Interviewer: The target is the very short patch repair endonuclease from Cellvibrionales: MTDIVDKSTRSQMMSRIRGRDTKIEVRVRKALWHKGFRYRIPSQRNYLGLPGIPDLVFPKHRAVILLNGCFFHGHDCHLFRLPGQNRETWSKKIRDNRERDVRFGRIRRQKGWKTLTIWECALRGKSKLPFDYVIRVTTDWLLLDTMDASIEGAQK

The starting design is an 86-residue minibinder: GITAEEAKEALKEIVEIHEEVMKEFEKYKNGSEEDKQKLRKALYKLNRDLKALASVIAEYPDEESFKEVEQLFDVNMSIIDAYDEL

Predicted complex (target, then binder):
Amino acid sequence: MTDIVDKSTRSQMMSRIRGRDTKIEVRVRKALWHKGFRYRIPSQRNYLGLPGIPDLVFPKHRAVILLNGCFFHGHDCHLFRLPGQNRETWSKKIRDNRERDVRFGRIRRQKGWKTLTIWECALRGKSKLPFDYVIRVTTDWLLLDTMDASIEGAQK
Amino acid sequence: GITAEEAKEALKEIVEIHEEVMKEFEKYKNGSEEDKQKLRKALYKLNRDLKALASVIAEYPDEESFKEVEQLFDVNMSIIDAYDEL
Repeated sequence: MTDIVDKSTRSQMMSRIRGRDTKIEVRVRKALWHKGFRYRIPSQRNYLGLPGIPDLVFPKHRAVILLNGCFFHGHDCHLFRLPGQNRETWSKKIRDNRERDVRFGRIRRQKGWKTLTIWECALRGKSKLPFDYVIRVTTDWLLLDTMDASIEGAQK
Repeated sequence: GITAEEAKEALKEIVEIHEEVMKEFEKYKNGSEEDKQKLRKALYKLNRDLKALASVIAEYPDEESFKEVEQLFDVNMSIIDAYDEL
């Protein structure tokens, strides 16, 4: 199985795609780490048994942070729209994904974990929030809140 | 930025890697904790690539682009289900 662990998309196209969007996730991770918040990612040893593939896990705070794409998760914002054709099929795919999100959130709460969802529209595009503000809201939430929460892009 | 044709090429590569990962998953999913952790790492990496590609594809509102996004949903569900089984 040794080759499978190192398997990754090798195309220059996928490399450019990673560079474009992983910079935002890396920027969030570095900012939180710099402020003293120690996270784990799902691929690290000491797997914690949390459902789905959460983006950041903070065992000290019993917290999960999700960096969700607005289209893929059906977020009600300007980055989401259904195709013109086969709308019922697409609506089903999005609904199933949202139902999975809800179920995973329920399982996490039952295990004593809180979840913050940071939506794509908060981090990039026309509706993005100031980055330092997103980080401050996140760190305040990690330290002071016991409830699930979300950070969305600015209203127009 | 990335063109629709470039995004389709990236998806094709991800689908090929997904097939290979799933063959190893079926073979090793009941193996040692070391085997399971290797599978988790592979599934996580592929999930990250899918999320990055999904963000790009969401910018192409034509029917062909949305067709490939449907495949992304199916592959992503497969990855998460496999990960959660470990």

Designer: Every structure and outcome here is predicted, with no measurements behind any of them.

Interviewer: In the first trial, is N76→D + M77→N worth synthesizing for tighter binding?

Designer: Likely yes; predicted binding improves. On helix 3, D76 stays against target F72 and adds a salt bridge to target R100, while N77 hydrogen-bonds to that arginine, which methionine only rested against. Polar partners seem to suit R100, though neither substitution is isolated. This becomes the template, the design we build on.

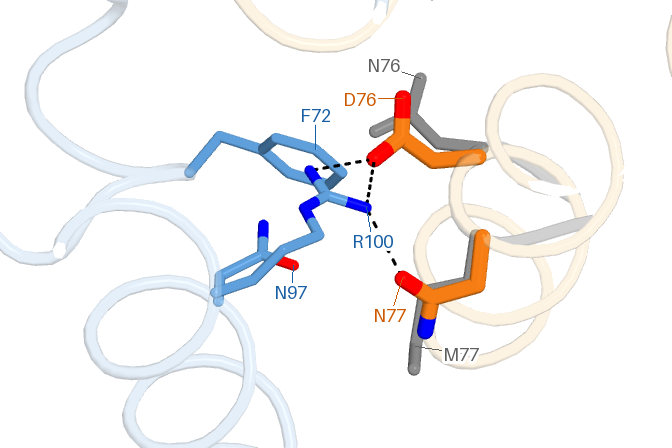
N76→D + M77→N, with old side chains gray, new ones orange, and target F72, N97 and R100 blue. Here and below, any dashes link polar atoms that lie close in one sampled model; a bond that most other predictions lack is treated as absent in the text.

Interviewer: Does adding F66→K + D84→N weaken binding?

Designer: No, it is predicted to strengthen it. On helix 3, position 66 trades a faint contact with target W90 for faint ones with target N86 and T89. N84 keeps aspartate's contact with target P51 and hydrogen bond to the G52 backbone, and nestles against that glycine. Lysine may suit a largely exposed spot, but either substitution could be responsible. Both join the template.

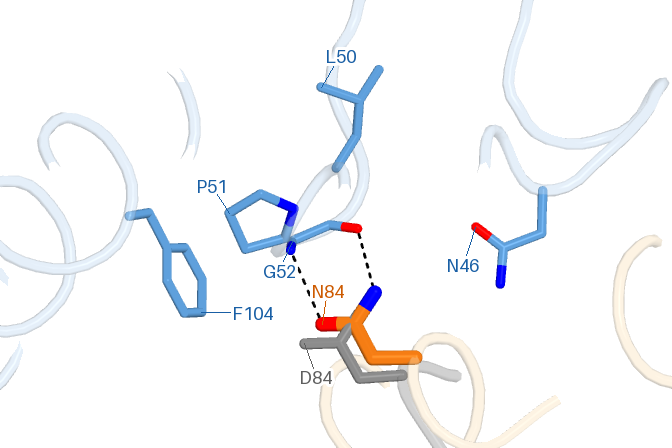
D84→N beside target P51, G52 and F104.

Interviewer: With A52→D + E59→L, does the binder hold on any differently?

Designer: Not really, by prediction. On helix 2, alanine touches target I17 and D21, whereas D52 hydrogen-bonds along the target backbone from G19 to T22. L59, however, gives up the salt bridge to target R20. Gain and loss may cancel, and the template stays.

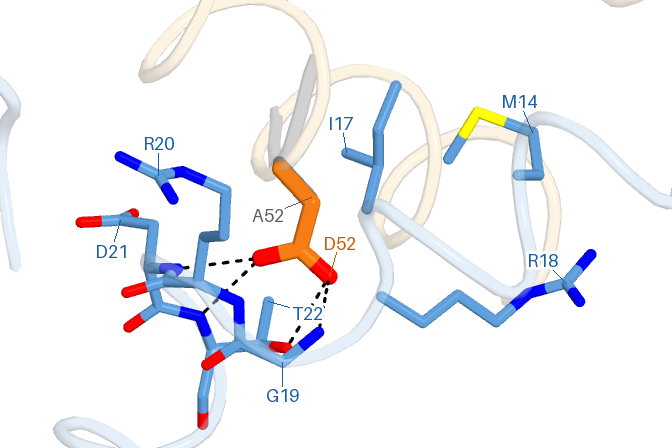
A52→D beside target I17 through T22.

Interviewer: Does A52→I + A54→M improve affinity?

Designer: No, computed affinity is steady. I52 extends alanine's reach to target M14 and R18, while M54 meets target F72 as alanine does. Extra hydrophobic bulk here brings no evident benefit, so neither is kept.

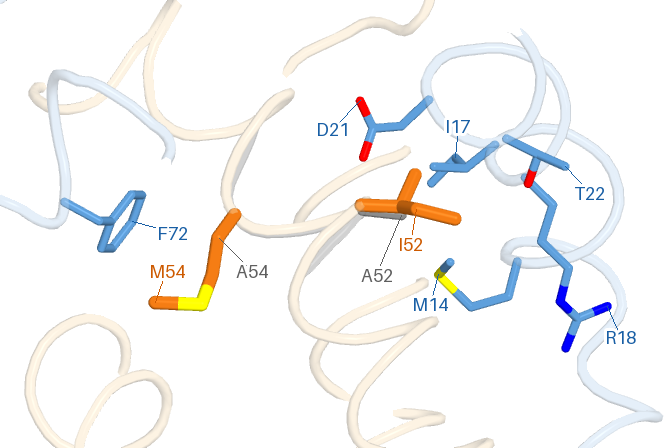
A52→I + A54→M with target M14, I17, R18, D21 and F72.

Interviewer: After Q37→E + D49→E, does the binder attach better?

Designer: No, it is modelled to attach about as before. On helix 2, E37 exchanges hydrogen bonds to the backbone of target S43 and Q44 for a salt bridge with target R45. E49 preserves aspartate's bridge to target R18. It looks like an even trade, and the template stands.

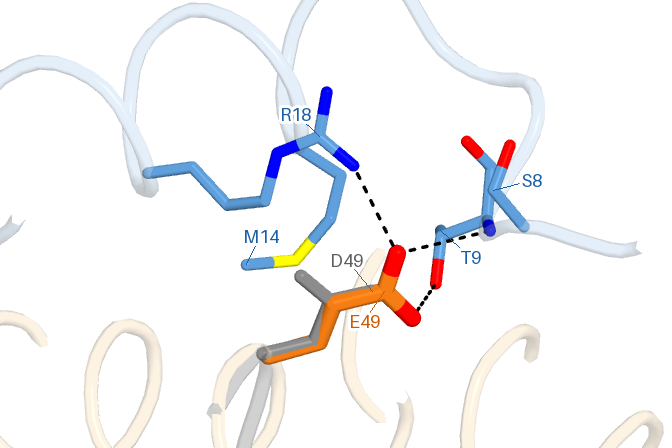
D49→E near target T9, M14 and R18.

Interviewer: Rate P61→W + F73→D as positive, negative or null for affinity.

Designer: Negative, the prediction says, so both are dropped. The binder's loop proline lies against target F71, P83 and W90; tryptophan only grazes target P83 and Q85. On helix 3, F73 contacts target F72, W90, K93, I94 and N97, whereas aspartate keeps just K93, through a salt bridge, and approaches the like-charged target D96. Both substitutions plausibly uncover the target's aromatic patch.

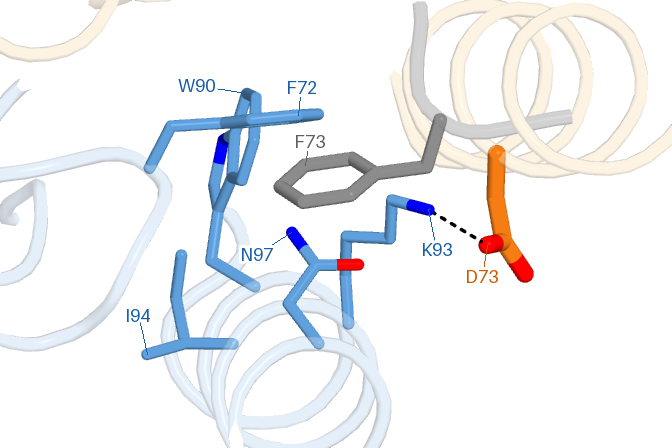
F73→D among target F72, W90, K93, I94 and N97.

Interviewer: Is E13→R + D35→Q worth making for tighter binding?

Designer: Probably not; predicted binding is unchanged, as is the template. On helix 1, E13 hydrogen-bonds to target R10 and S11, while arginine finds no lasting partner. On helix 2, Q35 loosens the contact with target M1. These contacts appear dispensable.

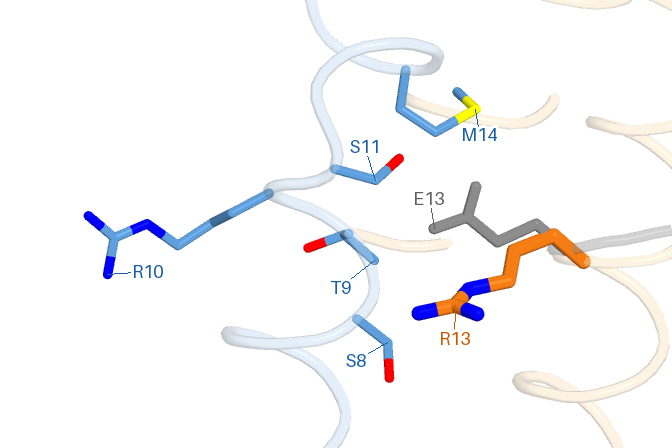
E13→R near target T9, R10 and S11.

Interviewer: Does E13→D + D49→W weaken binding?

Designer: No, modelled binding looks unaffected. The shorter D13 loses glutamate's hydrogen bonds and just brushes target S11. W49 lies against target T9, M14 and R18 without aspartate's hydrogen bond or salt bridge. Its broad ring may compensate, but neither substitution is kept.

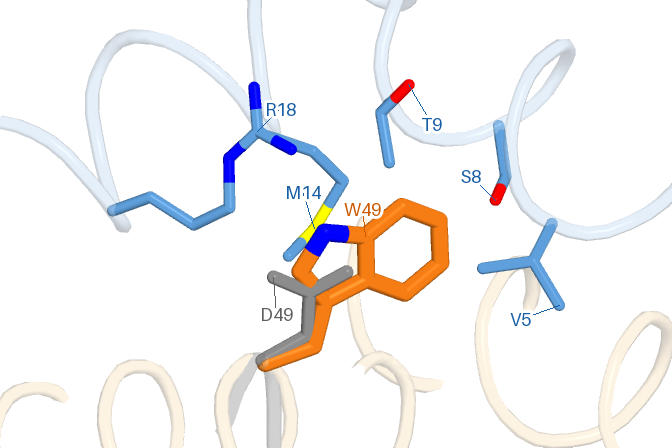
D49→W beside target T9, M14 and R18.

Interviewer: If we swap in E64→K + I80→V, does the hold change?

Designer: Not really; the expected hold is the same. Loop residue 64 still touches target W90 and bonds to target N86 through its own backbone, which may explain why charge reversal is tolerated. On helix 3, the smaller V80 retains isoleucine's contacts with target G52, I53 and F104. The template stays.

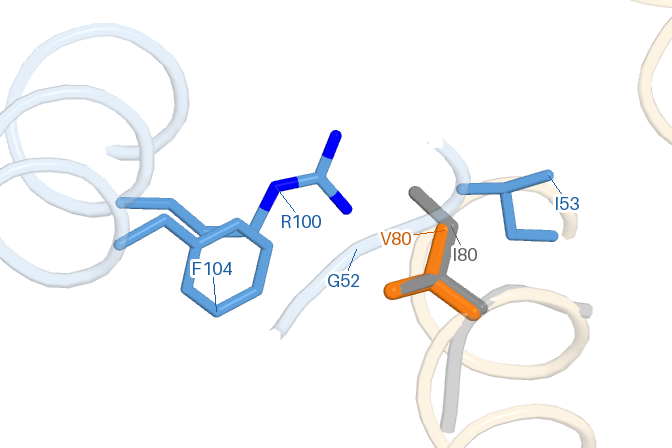
I80→V against target G52, I53 and F104.

Interviewer: Tell me whether A52→S + P61→E improves affinity.

Designer: No, predicted affinity drops, and both are discarded. S52 stays by target I17 and gains a hydrogen bond to target D21. E61 leaves target F71, P83 and W90 for Q85 and N86. Since position 52 accepts other residues in earlier trials, I suspect the loss of proline's nonpolar fit.

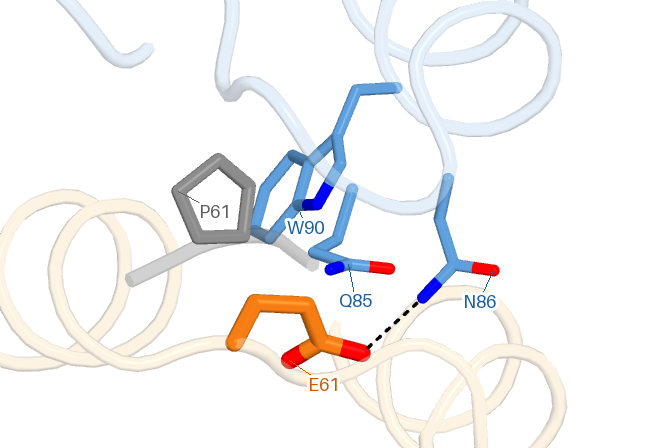
P61→E near target Q85, N86 and W90, with the old binder laid onto the new pose.

Interviewer: Does the binder attach better after L72→W + D74→E?

Designer: No, computed attachment is about as before. On helix 3, W72 meets target F72 just as leucine does, and E74 loses aspartate's salt bridge to target K93. That bridge seems inessential. Neither is carried forward.

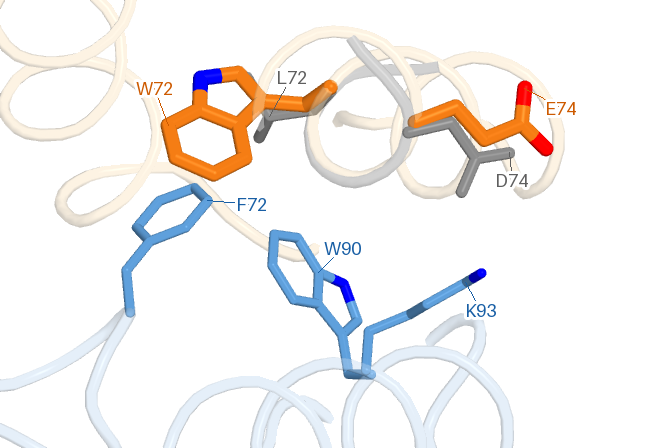
L72→W + D74→E with target F72, W90 and K93.

Interviewer: How do you rate P61→A + I80→F for affinity?

Designer: Strongly negative, by prediction, so the template stands. A61 only skims target F71 and W90, losing the backbone hydrogen bond to W90, and binder D62 loses its bonds to target G84 and Q85. F80 keeps isoleucine's partners and also reaches target R100. A loosened loop, crowding at 80, or both could explain it.

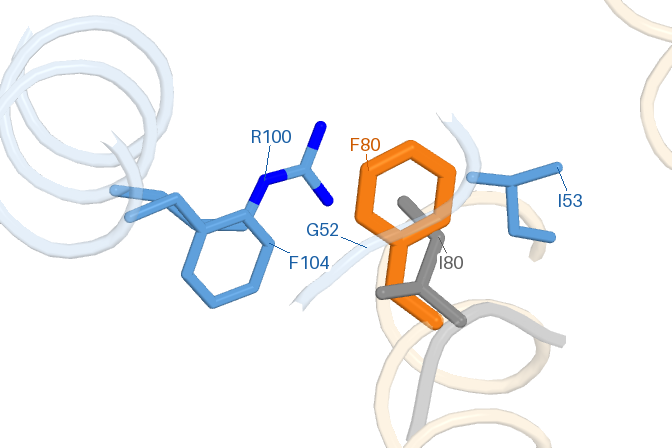
I80→F among target G52, I53, R100 and F104.

Interviewer: Is K45→I + P61→G worth synthesizing for a tighter grip?

Designer: No, it is expected to bind far worse, and is set aside. On helix 2, position 45 shifts from target V5 to S8 and T9. G61 keeps none of proline's contacts, and binder R48 loses its salt bridge to target D55. Flexible glycine may unsettle a loop that proline braces, though I45 could contribute.

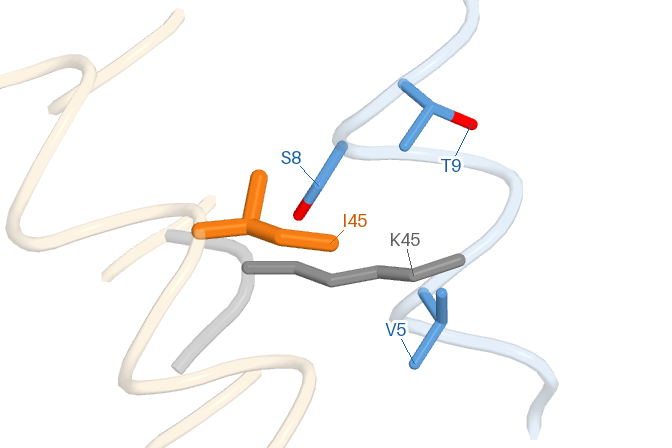
K45→I near target V5, S8 and T9.

Interviewer: Does A58→L + I80→M weaken binding?

Designer: Yes, greatly, in the prediction. On helix 2, A58 touches target F71 and F72; leucine keeps only F71, which binder P61 no longer reaches. M80 adds target R100 to isoleucine's contacts. Either larger side chain may fit poorly in a snug space, and neither is kept.

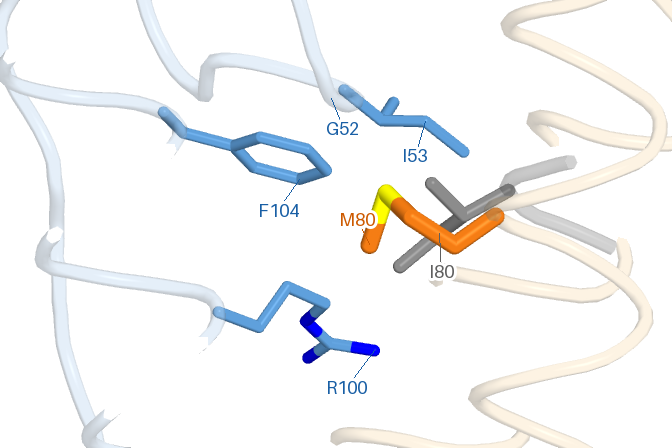
I80→M beside target G52, I53, R100 and F104.

Interviewer: With E6→M + L53→P, does the binder hold on differently?

Designer: Yes, its modelled hold is much weaker, so the template stays. On helix 1, M6 forfeits the salt bridge to target R16. Binder L53 only brushes target M14 and I17, so proline removes little direct contact, but it lacks the backbone hydrogen a helix needs and may distort helix 2.

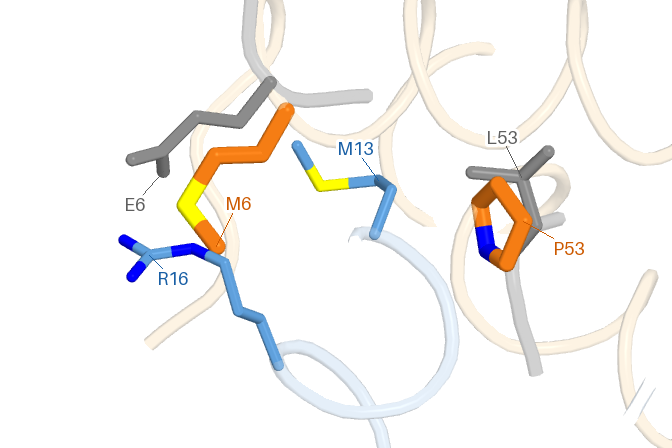
E6→M + L53→P with target M13 and R16, the old binder laid onto the new pose.

Interviewer: Does E70→Q + N77→D improve affinity?

Designer: No, computed affinity drops, and neither is adopted. On helix 3, Q70 leaves target K93 for a light touch on target T89. D77 replaces the hydrogen bond to target R100 with salt bridges to it and K93. Those look favorable and don't explain the drop; contacts lost elsewhere, including binder Y44 with target I53, might.

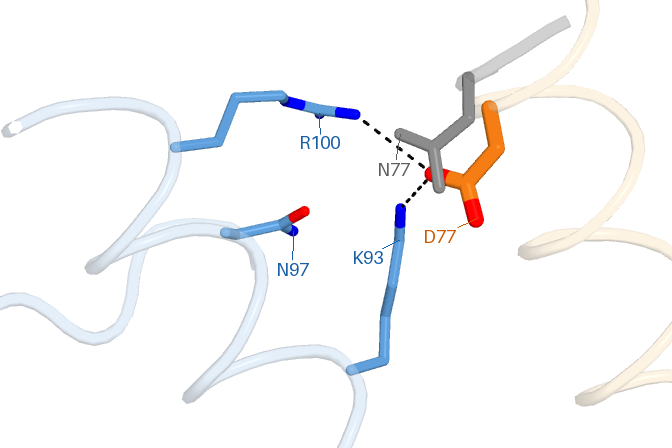
N77→D near target K93, N97 and R100.

Interviewer: Which design is best overall?

Designer: The template carrying F66→K + N76→D + M77→N + D84→N, predicted to bind far better than the start, with a confidently modelled interface: GITAEEAKEALKEIVEIHEEVMKEFEKYKNGSEEDKQKLRKALYKLNRDLKALASVIAEYPDEESKKEVEQLFDVDNSIIDAYNEL

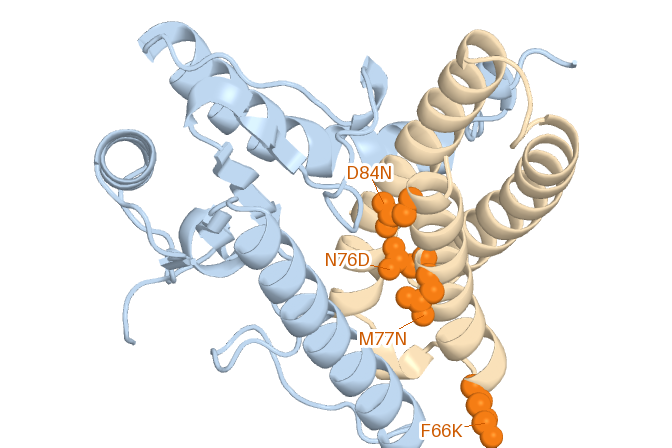
The final complex, with the target pale blue, the binder pale orange, and side chains that differ from the start as orange spheres.

Interviewer: What does this target want from a binder?

Designer: The predictions favor nonpolar cover for target F71, F72 and W90, supplied by a small A58, a rigid P61 and an aromatic F73. They favor isoleucine or valine at binder position 80, against target I53 and F104, along with the polar pair D76 and N77 near target R100, and K66 together with N84. Binder R48 and K51 form salt bridges to target D55, though no trial varies them, while binder positions 13, 49 and 52 tolerate varied side chains.

The predictions argue against replacing P61, enlarging 58 or 80, putting aspartate at 73, placing proline within helix 2, or combining Q70 with D77. Each warning rests on paired substitutions, so individual blame is an inference, and an added salt bridge alone is no promise of better predicted binding.